Designing a minibinder against acylphosphatase

The target is acylphosphatase: MASHGEASPYAVRLSARVFGVVQGVGFRFWTMGKAEELGLTGEVRNVDDGSVAVVAEGPEPQVRALLDWLKSDRTPGRVERVEDELSAADGSFHGFRAR

The starting binder is: SLEELIEELLEFIEKVENMSPKEAKDFIAKFGIEHGDEVLEFHEKLKEKYKDDPEALKVVKFFKMMMAALGGDVEEFRKFIAENPAIKEFLKSQ

This is the structural model for those sequences.
Amino acid sequence: MASHGEASPYAVRLSARVFGVVQGVGFRFWTMGKAEELGLTGEVRNVDDGSVAVVAEGPEPQVRALLDWLKSDRTPGRVERVEDELSAADGSFHGFRAR
Amino acid sequence: SLEELIEELLEFIEKVENMSPKEAKDFIAKFGIEHGDEVLEFHEKLKEKYKDDPEALKVVKFFKMMMAALGGDVEEFRKFIAENPAIKEFLKSQ
């Protein structure tokens, strides 16, 4: 049965790298919380260089809301810079997880 | 340590049950800053260890709802806690 509201060919993927004081401050916990609220799939992980990588897929308004939140002053720690790219979603995630 | 996190989680649940939604949101936020990495690690271990245990799935959902409450509506989280007293008992058994 075709899923209601699904727009997999039209959903977007955010690939973001977040720099700053963002590890060891609950950032992944908060990111997962925001992504779950928005109904997004994907993952958030610590990167060895001290940054946090975020991949999120879903409808463009919700994906952009997550990106706006990542750039906001409402995150834990201190976000100094976000490198981001939007592309077509490929549907490879089934939920949102932290690593 | 895991024992310390469990003690913090039990205290957290009790306090959140007795707070207004505004107070609870601020409290959850502080908890996430102080304990968020530990909570994520425990959450992932529970998913792996107990993938087929219905009671453990409630606790996994508790963690997901706690994390979601940071970005949105805390009332669903508070309702979930009130409706699922078995969560405390599961945590005590760990």
């Amino acid at each position: 049965m075709a899923s209601h509201g699904e727009a997999s060919p039209y959903a977007v993927r955010l690939s973001a790298r977040v720099f700053g004081v963002v590890q060891g401050v609950g950032f992944r916990f908060w990111t997962m919380g925001k992504a779950e609220e928005l109904g997004l799939t994907g993952e958030v992980r610590n990167v060895d260089d001290g940054s946090v990588a975020v991949v999120a897929e879903g409808p463009e308004p919700q994906v952009r809301a997550l990106l706006d939140w990542l750039k906001s002053d409402r995150t834990p720690g201190r976000v100094e810079r976000v490198e981001d790219e939007l592309s077509a979603a490929d549907g490879s995630f089934h939920g949102f997880r932290a690593r | 340590s895991l024992e310390e996190l469990i003690e913090e989680l039990l205290e957290f649940i009790e306090k959140v049950e007795n707070m207004s939604p505004k107070e609870a949101k601020d409290f959850i936020a502080k908890f996430g800053i102080e304990h968020g990495d530990e909570v994520l690690e425990f959450h992932e271990k529970l998913k792996e260890k107990y993938k087929d245990d219905p009671e453990a799935l409630k606790v996994v959902k508790f963690f997901k709802m706690m994390m979601a409450a940071l970005g949105g509506d805390v009332e669903e989280f508070r309702k979930f806690i009130a409706e699922n007293p078995a969560i405390k008992e599961f945590l005590k058994s760990q």

All structures and mutation effects described here are computed predictions, and none was measured in an experiment.

Binder Ala29, in helix 2, rests against target Trp30. What is the verdict on Ala29→Lys: tighter, looser or the same binding?

Result: About the same, by prediction. Lysine also lies against Trp30, and its extra length and charge seem to add nothing. The starting design is kept.

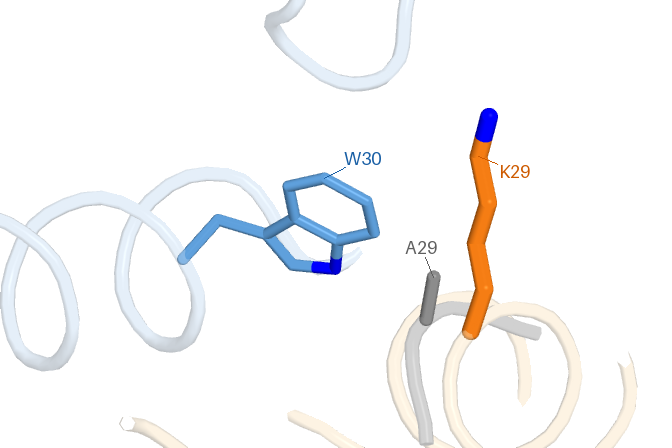
Ala29→Lys beside target Trp30, with the old side chain gray, the new one orange and target residues blue. Only one of the repeated predictions is pictured each time, with dashes for its possible hydrogen bonds; the description keeps to bonds found in a majority of the models.

Binder Ile33, in helix 2, only grazes target Val25, Gly26, Trp30 and Pro76, while binder Lys51, in a loop, has no lasting target contact. Should Ile33→Asn with Lys51→Pro go into affinity maturation?

Result: Yes; the pair is predicted to boost binding greatly, and this becomes the best design so far. Asn33 hydrogen-bonds to Trp30, while binder Leu70 loses its contact with target Phe29. The new bond is a plausible source of the gain, but this variant cannot separate the two mutations.

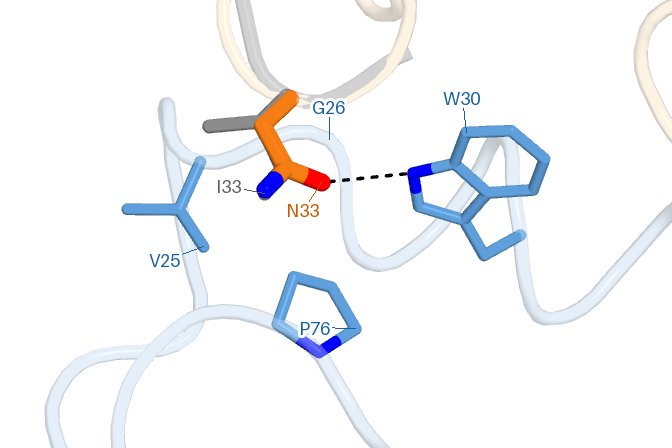
Ile33→Asn with target Val25, Gly26, Trp30 and Pro76.

In binder helix 3, Met66 lies against target Phe29, and Met67 against Phe29, Met32 and Gly33. Is complex formation favoured or disfavoured by Met66→Ile with Met67→Ile?

Result: Strongly disfavoured in the prediction, so both methionines stay. No reliable bound arrangement emerges from which to read contacts. Isoleucine branches next to the backbone and may fit poorly where flexible methionine fits, though either mutation could be responsible.

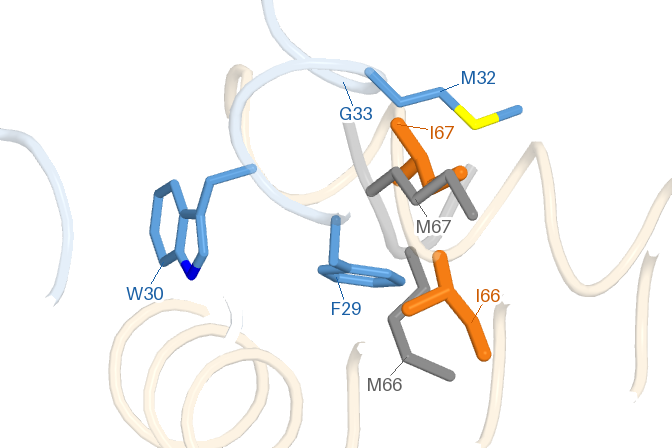
Met66→Ile and Met67→Ile with target Phe29, Trp30, Met32 and Gly33.

Binder Asn33 hydrogen-bonds to target Trp30, and Glu76, in binder helix 4, makes no consistent target contact. So if I introduce Asn33→Phe and Glu76→Ala, does binding go down?

Result: Yes, predicted binding drops, and neither mutation is kept. Phe33 leans on target Val25, but the bond to Trp30 is gone. That exchange probably explains the loss, although Glu76→Ala may contribute.

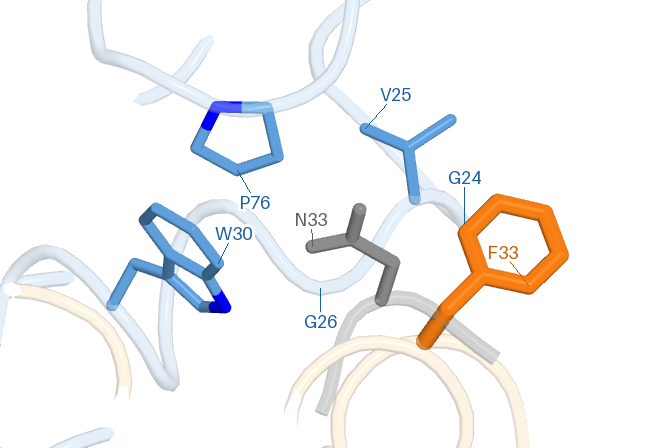
Asn33→Phe with target Gly24, Val25, Gly26, Trp30 and Pro76.

Binder Gly32, in helix 2, lightly brushes target Gly26, Phe29 and Trp30. Is Gly32→Asn likely to make the binder stickier toward the target?

Result: No, it is predicted to be far less sticky, and glycine stays. The binder can no longer be placed on the target with confidence. Perhaps the helix passes so close to the target here that a side chain has no room.

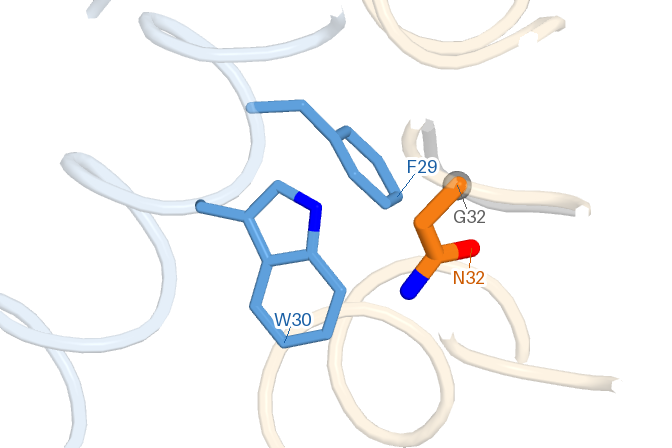
Gly32→Asn with target Phe29 and Trp30.

Binder Met66 sits against target Phe29. Does Met66→Leu give tighter, looser or the same binding?

Result: Much the same in the model, so Met66 remains. Leucine keeps the Phe29 contact, suggesting that a similarly sized hydrophobic residue can do this job. A hydrogen bond appears between the backbones of binder Asn33 and target Gly26, without evident benefit.

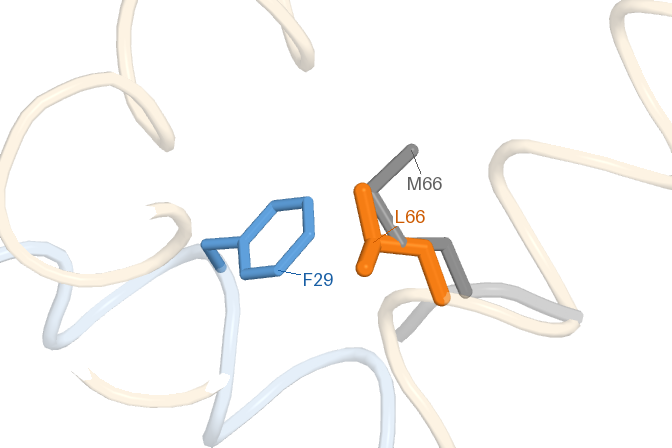
Met66→Leu with target Phe29.

Binder Asn33 has target Trp30 as its hydrogen-bond partner. Does Asn33→His belong in affinity maturation?

Result: No; it is expected to undermine binding. Histidine contacts target Val25 and hydrogen-bonds to its backbone, giving up the bond to Trp30. A bond to this different partner apparently does not make up the difference.

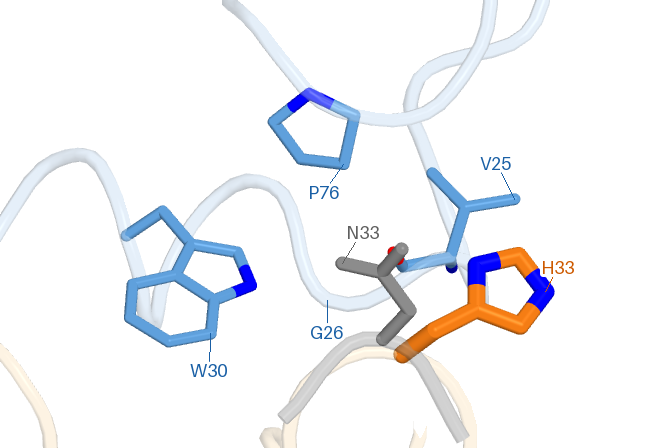
Asn33→His with target Val25, Gly26, Trp30 and Pro76.

Asn33→Val replaces the binder amide that bonds to target Trp30 with a small hydrophobic group. Does this favour or disfavour complex formation?

Result: Formation is predicted to be disfavoured, and Asn33 stays. Valine only skims target Val25, Gly26 and Trp30, although binder Ala29 gains contact with Trp30. Phenylalanine, histidine and valine all lack the bond to Trp30, which supports the idea that it matters.

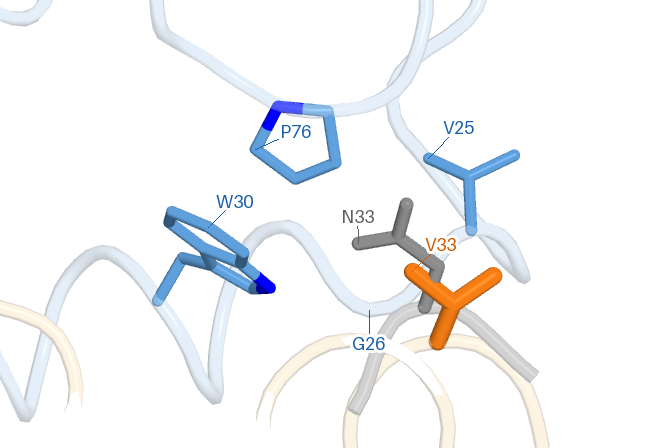
Asn33→Val with target Val25, Gly26, Trp30 and Pro76.

Binder Val39, in helix 2, presses against target Phe29. If I introduce Val39→Ile, does binding go down?

Result: No, predicted binding goes up, and Ile39 joins the best design so far. The partner is still Phe29. Isoleucine is one carbon larger and may cover the aromatic ring more completely.

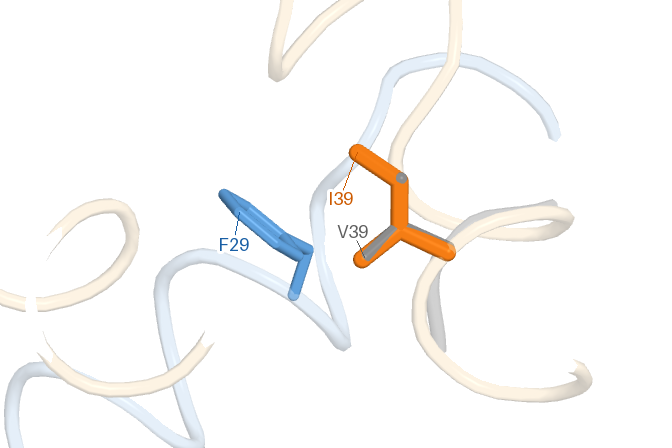
Val39→Ile with target Phe29.

In binder helix 3, Lys64 forms a salt bridge with target Glu36, and Met67 touches target Phe29, Met32 and Gly33. Are Lys64→Ala and Met67→Glu together likely to make the binder stickier?

Result: No, it is modelled as less sticky, and both are dropped. Ala64 hardly reaches Glu36. Glu67 lies against target Trp30, Gly33 and Lys34, near the negative charge of target Glu37. Binder Leu40 and Met66 gain contacts with target Met32 and Trp30, respectively. Both the lost salt bridge and charge repulsion could contribute to the decline.

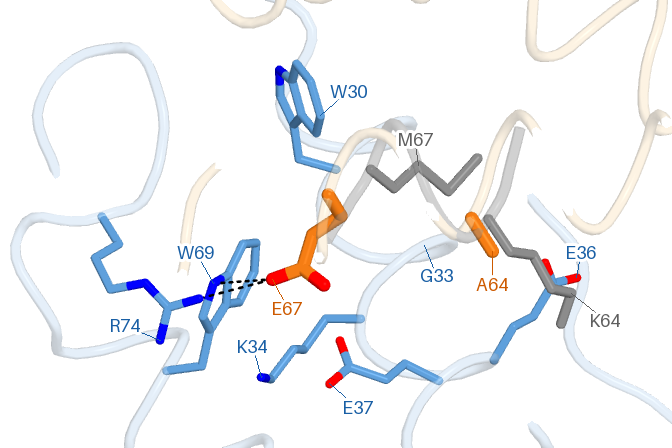
Lys64→Ala and Met67→Glu, with the old binder overlaid on the new pose, beside target residues including Trp30, Gly33, Lys34, Glu36 and Glu37.

Binder Met67 spans target Phe29, Met32 and Gly33. What is the verdict on Met67→Ile alone: tighter, looser or the same?

Result: Much looser, by prediction, so it is set aside. Ile67 touches target Phe29, Trp30 and Gly33, while binder Leu40 and His43 pick up contact with Met32. Branching near the backbone may disturb how the helix seats. This mutation could account for the earlier double-isoleucine loss, leaving the effect of Met66→Ile unknown.

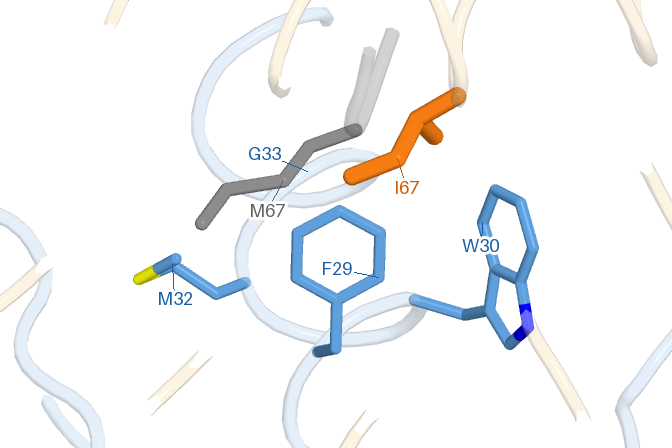
Met67→Ile with target Phe29, Trp30, Met32 and Gly33.

Binder Leu70, in helix 3, rests on target Trp30. Should Leu70→Phe go into affinity maturation?

Result: No; it is predicted to undermine binding severely. Phenylalanine still meets Trp30, so the contacts do not explain the loss. Its larger, rigid ring may be hard to accommodate.

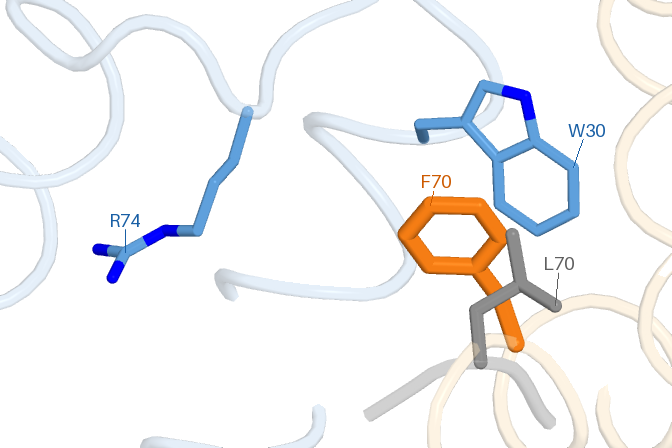
Leu70→Phe with target Trp30 and Arg74.

In binder helix 2, Ile28 just reaches target Trp30, and Leu40 nestles against target Arg28, Phe29 and Ala98. Is complex formation favoured or disfavoured by Ile28→Tyr with Leu40→Thr?

Result: Heavily disfavoured in the model, and neither is carried forward. Tyr28 has no stable target contact, and Thr40 trades leucine's packing for a hydrogen bond to the Phe29 backbone. Binder Asp37 and Glu44 gain bonds to the backbones of target Gly24 and Ala98, respectively, and binder Glu41 gains a salt bridge with Arg28. These polar contacts may be poor compensation for lost hydrophobic packing, though Tyr28 could also be at fault.

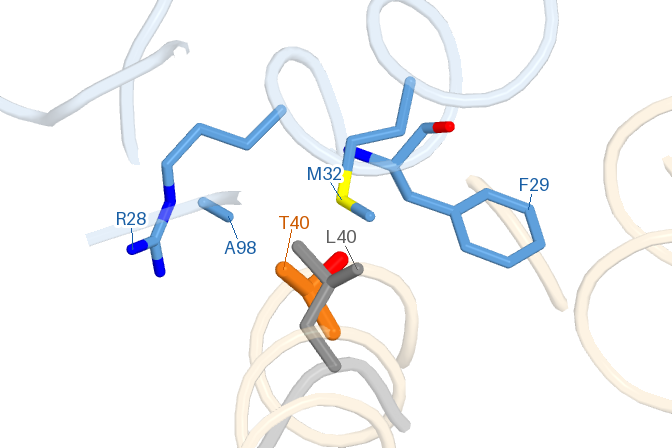
Leu40→Thr with target Arg28, Phe29, Met32 and Ala98.

Binder Met67 lies along target Phe29, Met32 and Gly33. So if I introduce Met67→Tyr, does binding go down?

Result: Yes, computed binding falls, and tyrosine is not kept. It touches the same residues, and binder Leu40 gains contact with Met32, so the contacts offer no clear explanation. A bulky ring may follow this surface less well than a flexible chain.

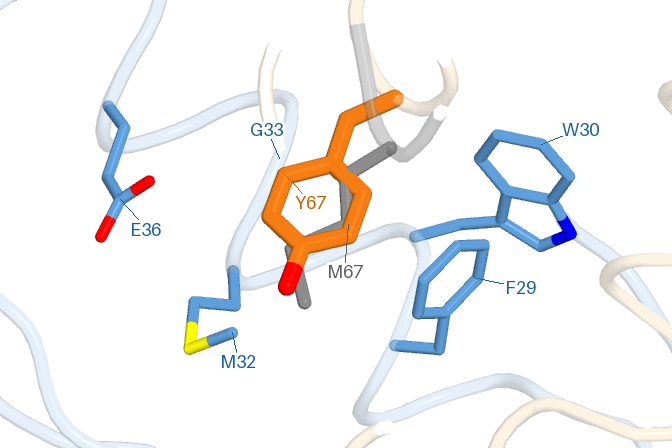
Met67→Tyr with target Phe29, Trp30, Met32, Gly33 and Glu36.

Met67→Gln puts an amide at the binder position that touches target Phe29, Met32 and Gly33. Is it likely to make the binder stickier?

Result: Yes, it is predicted to be stickier, and Gln67 enters the best design so far. Glutamine gives up Met32 but still lies against Phe29 and Gly33, and adds a hydrogen bond to the Phe29 backbone. It probably benefits from combining that bond with a slender shape like methionine's, without glutamate's charge.

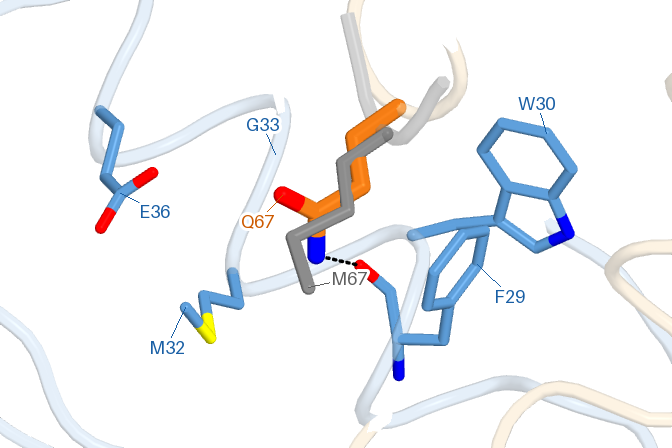
Met67→Gln with target Phe29, Trp30, Met32, Gly33 and Glu36.

Binder His43, in helix 2, makes glancing contact with target Met32, and binder Leu70 sits on target Trp30. Do His43→Ile and Leu70→Ala together give tighter, looser or the same binding?

Result: About the same, as computed, so neither is adopted. Ile43 remains marginal, and Ala70 still meets Trp30. Binder Leu40 gains contact with Met32 and binder Gln67 with Trp30, perhaps making up for the smaller side chain. The two mutations could also offset each other.

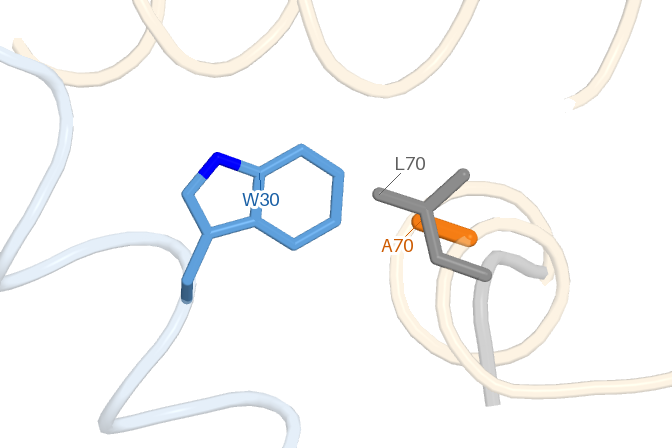
Leu70→Ala with target Trp30.

Binder Leu57, in helix 3, has no persistent contact with the target. Should Leu57→Gln go into affinity maturation?

Result: Optional; predicted binding is essentially unaffected, and Leu57 is retained. Glutamine does not engage the target either, which probably explains the indifference.

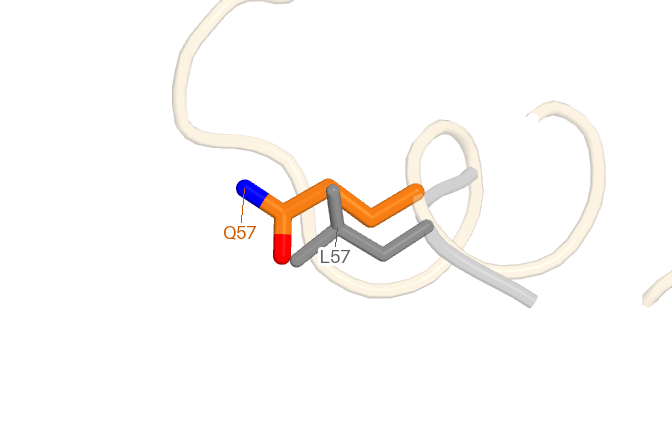
Leu57→Gln, with no target residue near enough to be drawn.

The best design overall carries Ile33→Asn, Val39→Ile, Lys51→Pro and Met67→Gln. It is predicted to bind far better than the starting design, and its interface is modelled with confidence.

Its sequence is: SLEELIEELLEFIEKVENMSPKEAKDFIAKFGNEHGDEILEFHEKLKEKYPDDPEALKVVKFFKMMQAALGGDVEEFRKFIAENPAIKEFLKSQ

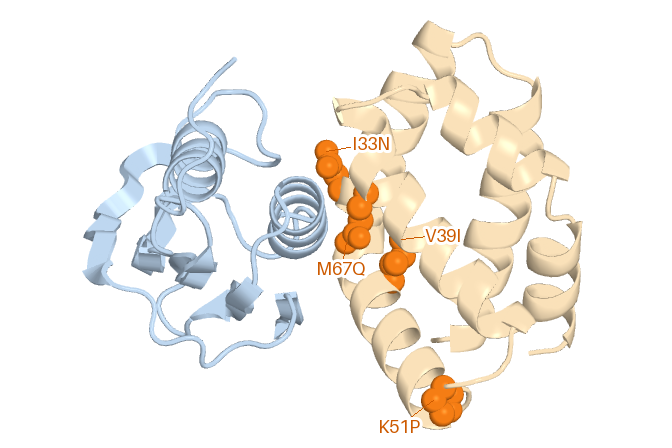
The whole final complex, with the target pale blue, the binder pale orange and side chains that differ from the start shown as orange spheres.

The predictions favour a binder built around target Phe29 and Trp30. Hydrophobic side chains at binder positions 39, 40 and 66 gather on Phe29: isoleucine does better than valine at 39, leucine at 40 also reaches target Arg28 and Ala98, and methionine or leucine serves at 66. Neutral amides suit positions 33 and 67, with Asn33 bonding to Trp30 and Gln67 to the Phe29 backbone. Binder Leu70 rests on Trp30, although alanine is tolerated there alongside His43→Ile. Salt bridges join binder Asp37 to target Arg28 and binder Lys64 to target Glu36, though neither is tested alone.

The predictions also favour keeping glycine at binder position 32 and avoiding histidine or valine at 33, isoleucine or tyrosine at 67, and phenylalanine at 70. Binder Phe33, Thr40, Ala64 and Glu67 look unfavourable too, with less certainty because each comes with a second mutation. Extra contacts alone do not ensure better predicted binding: this target appears to reward close hydrophobic packing and well-placed amides that do not crowd its surface.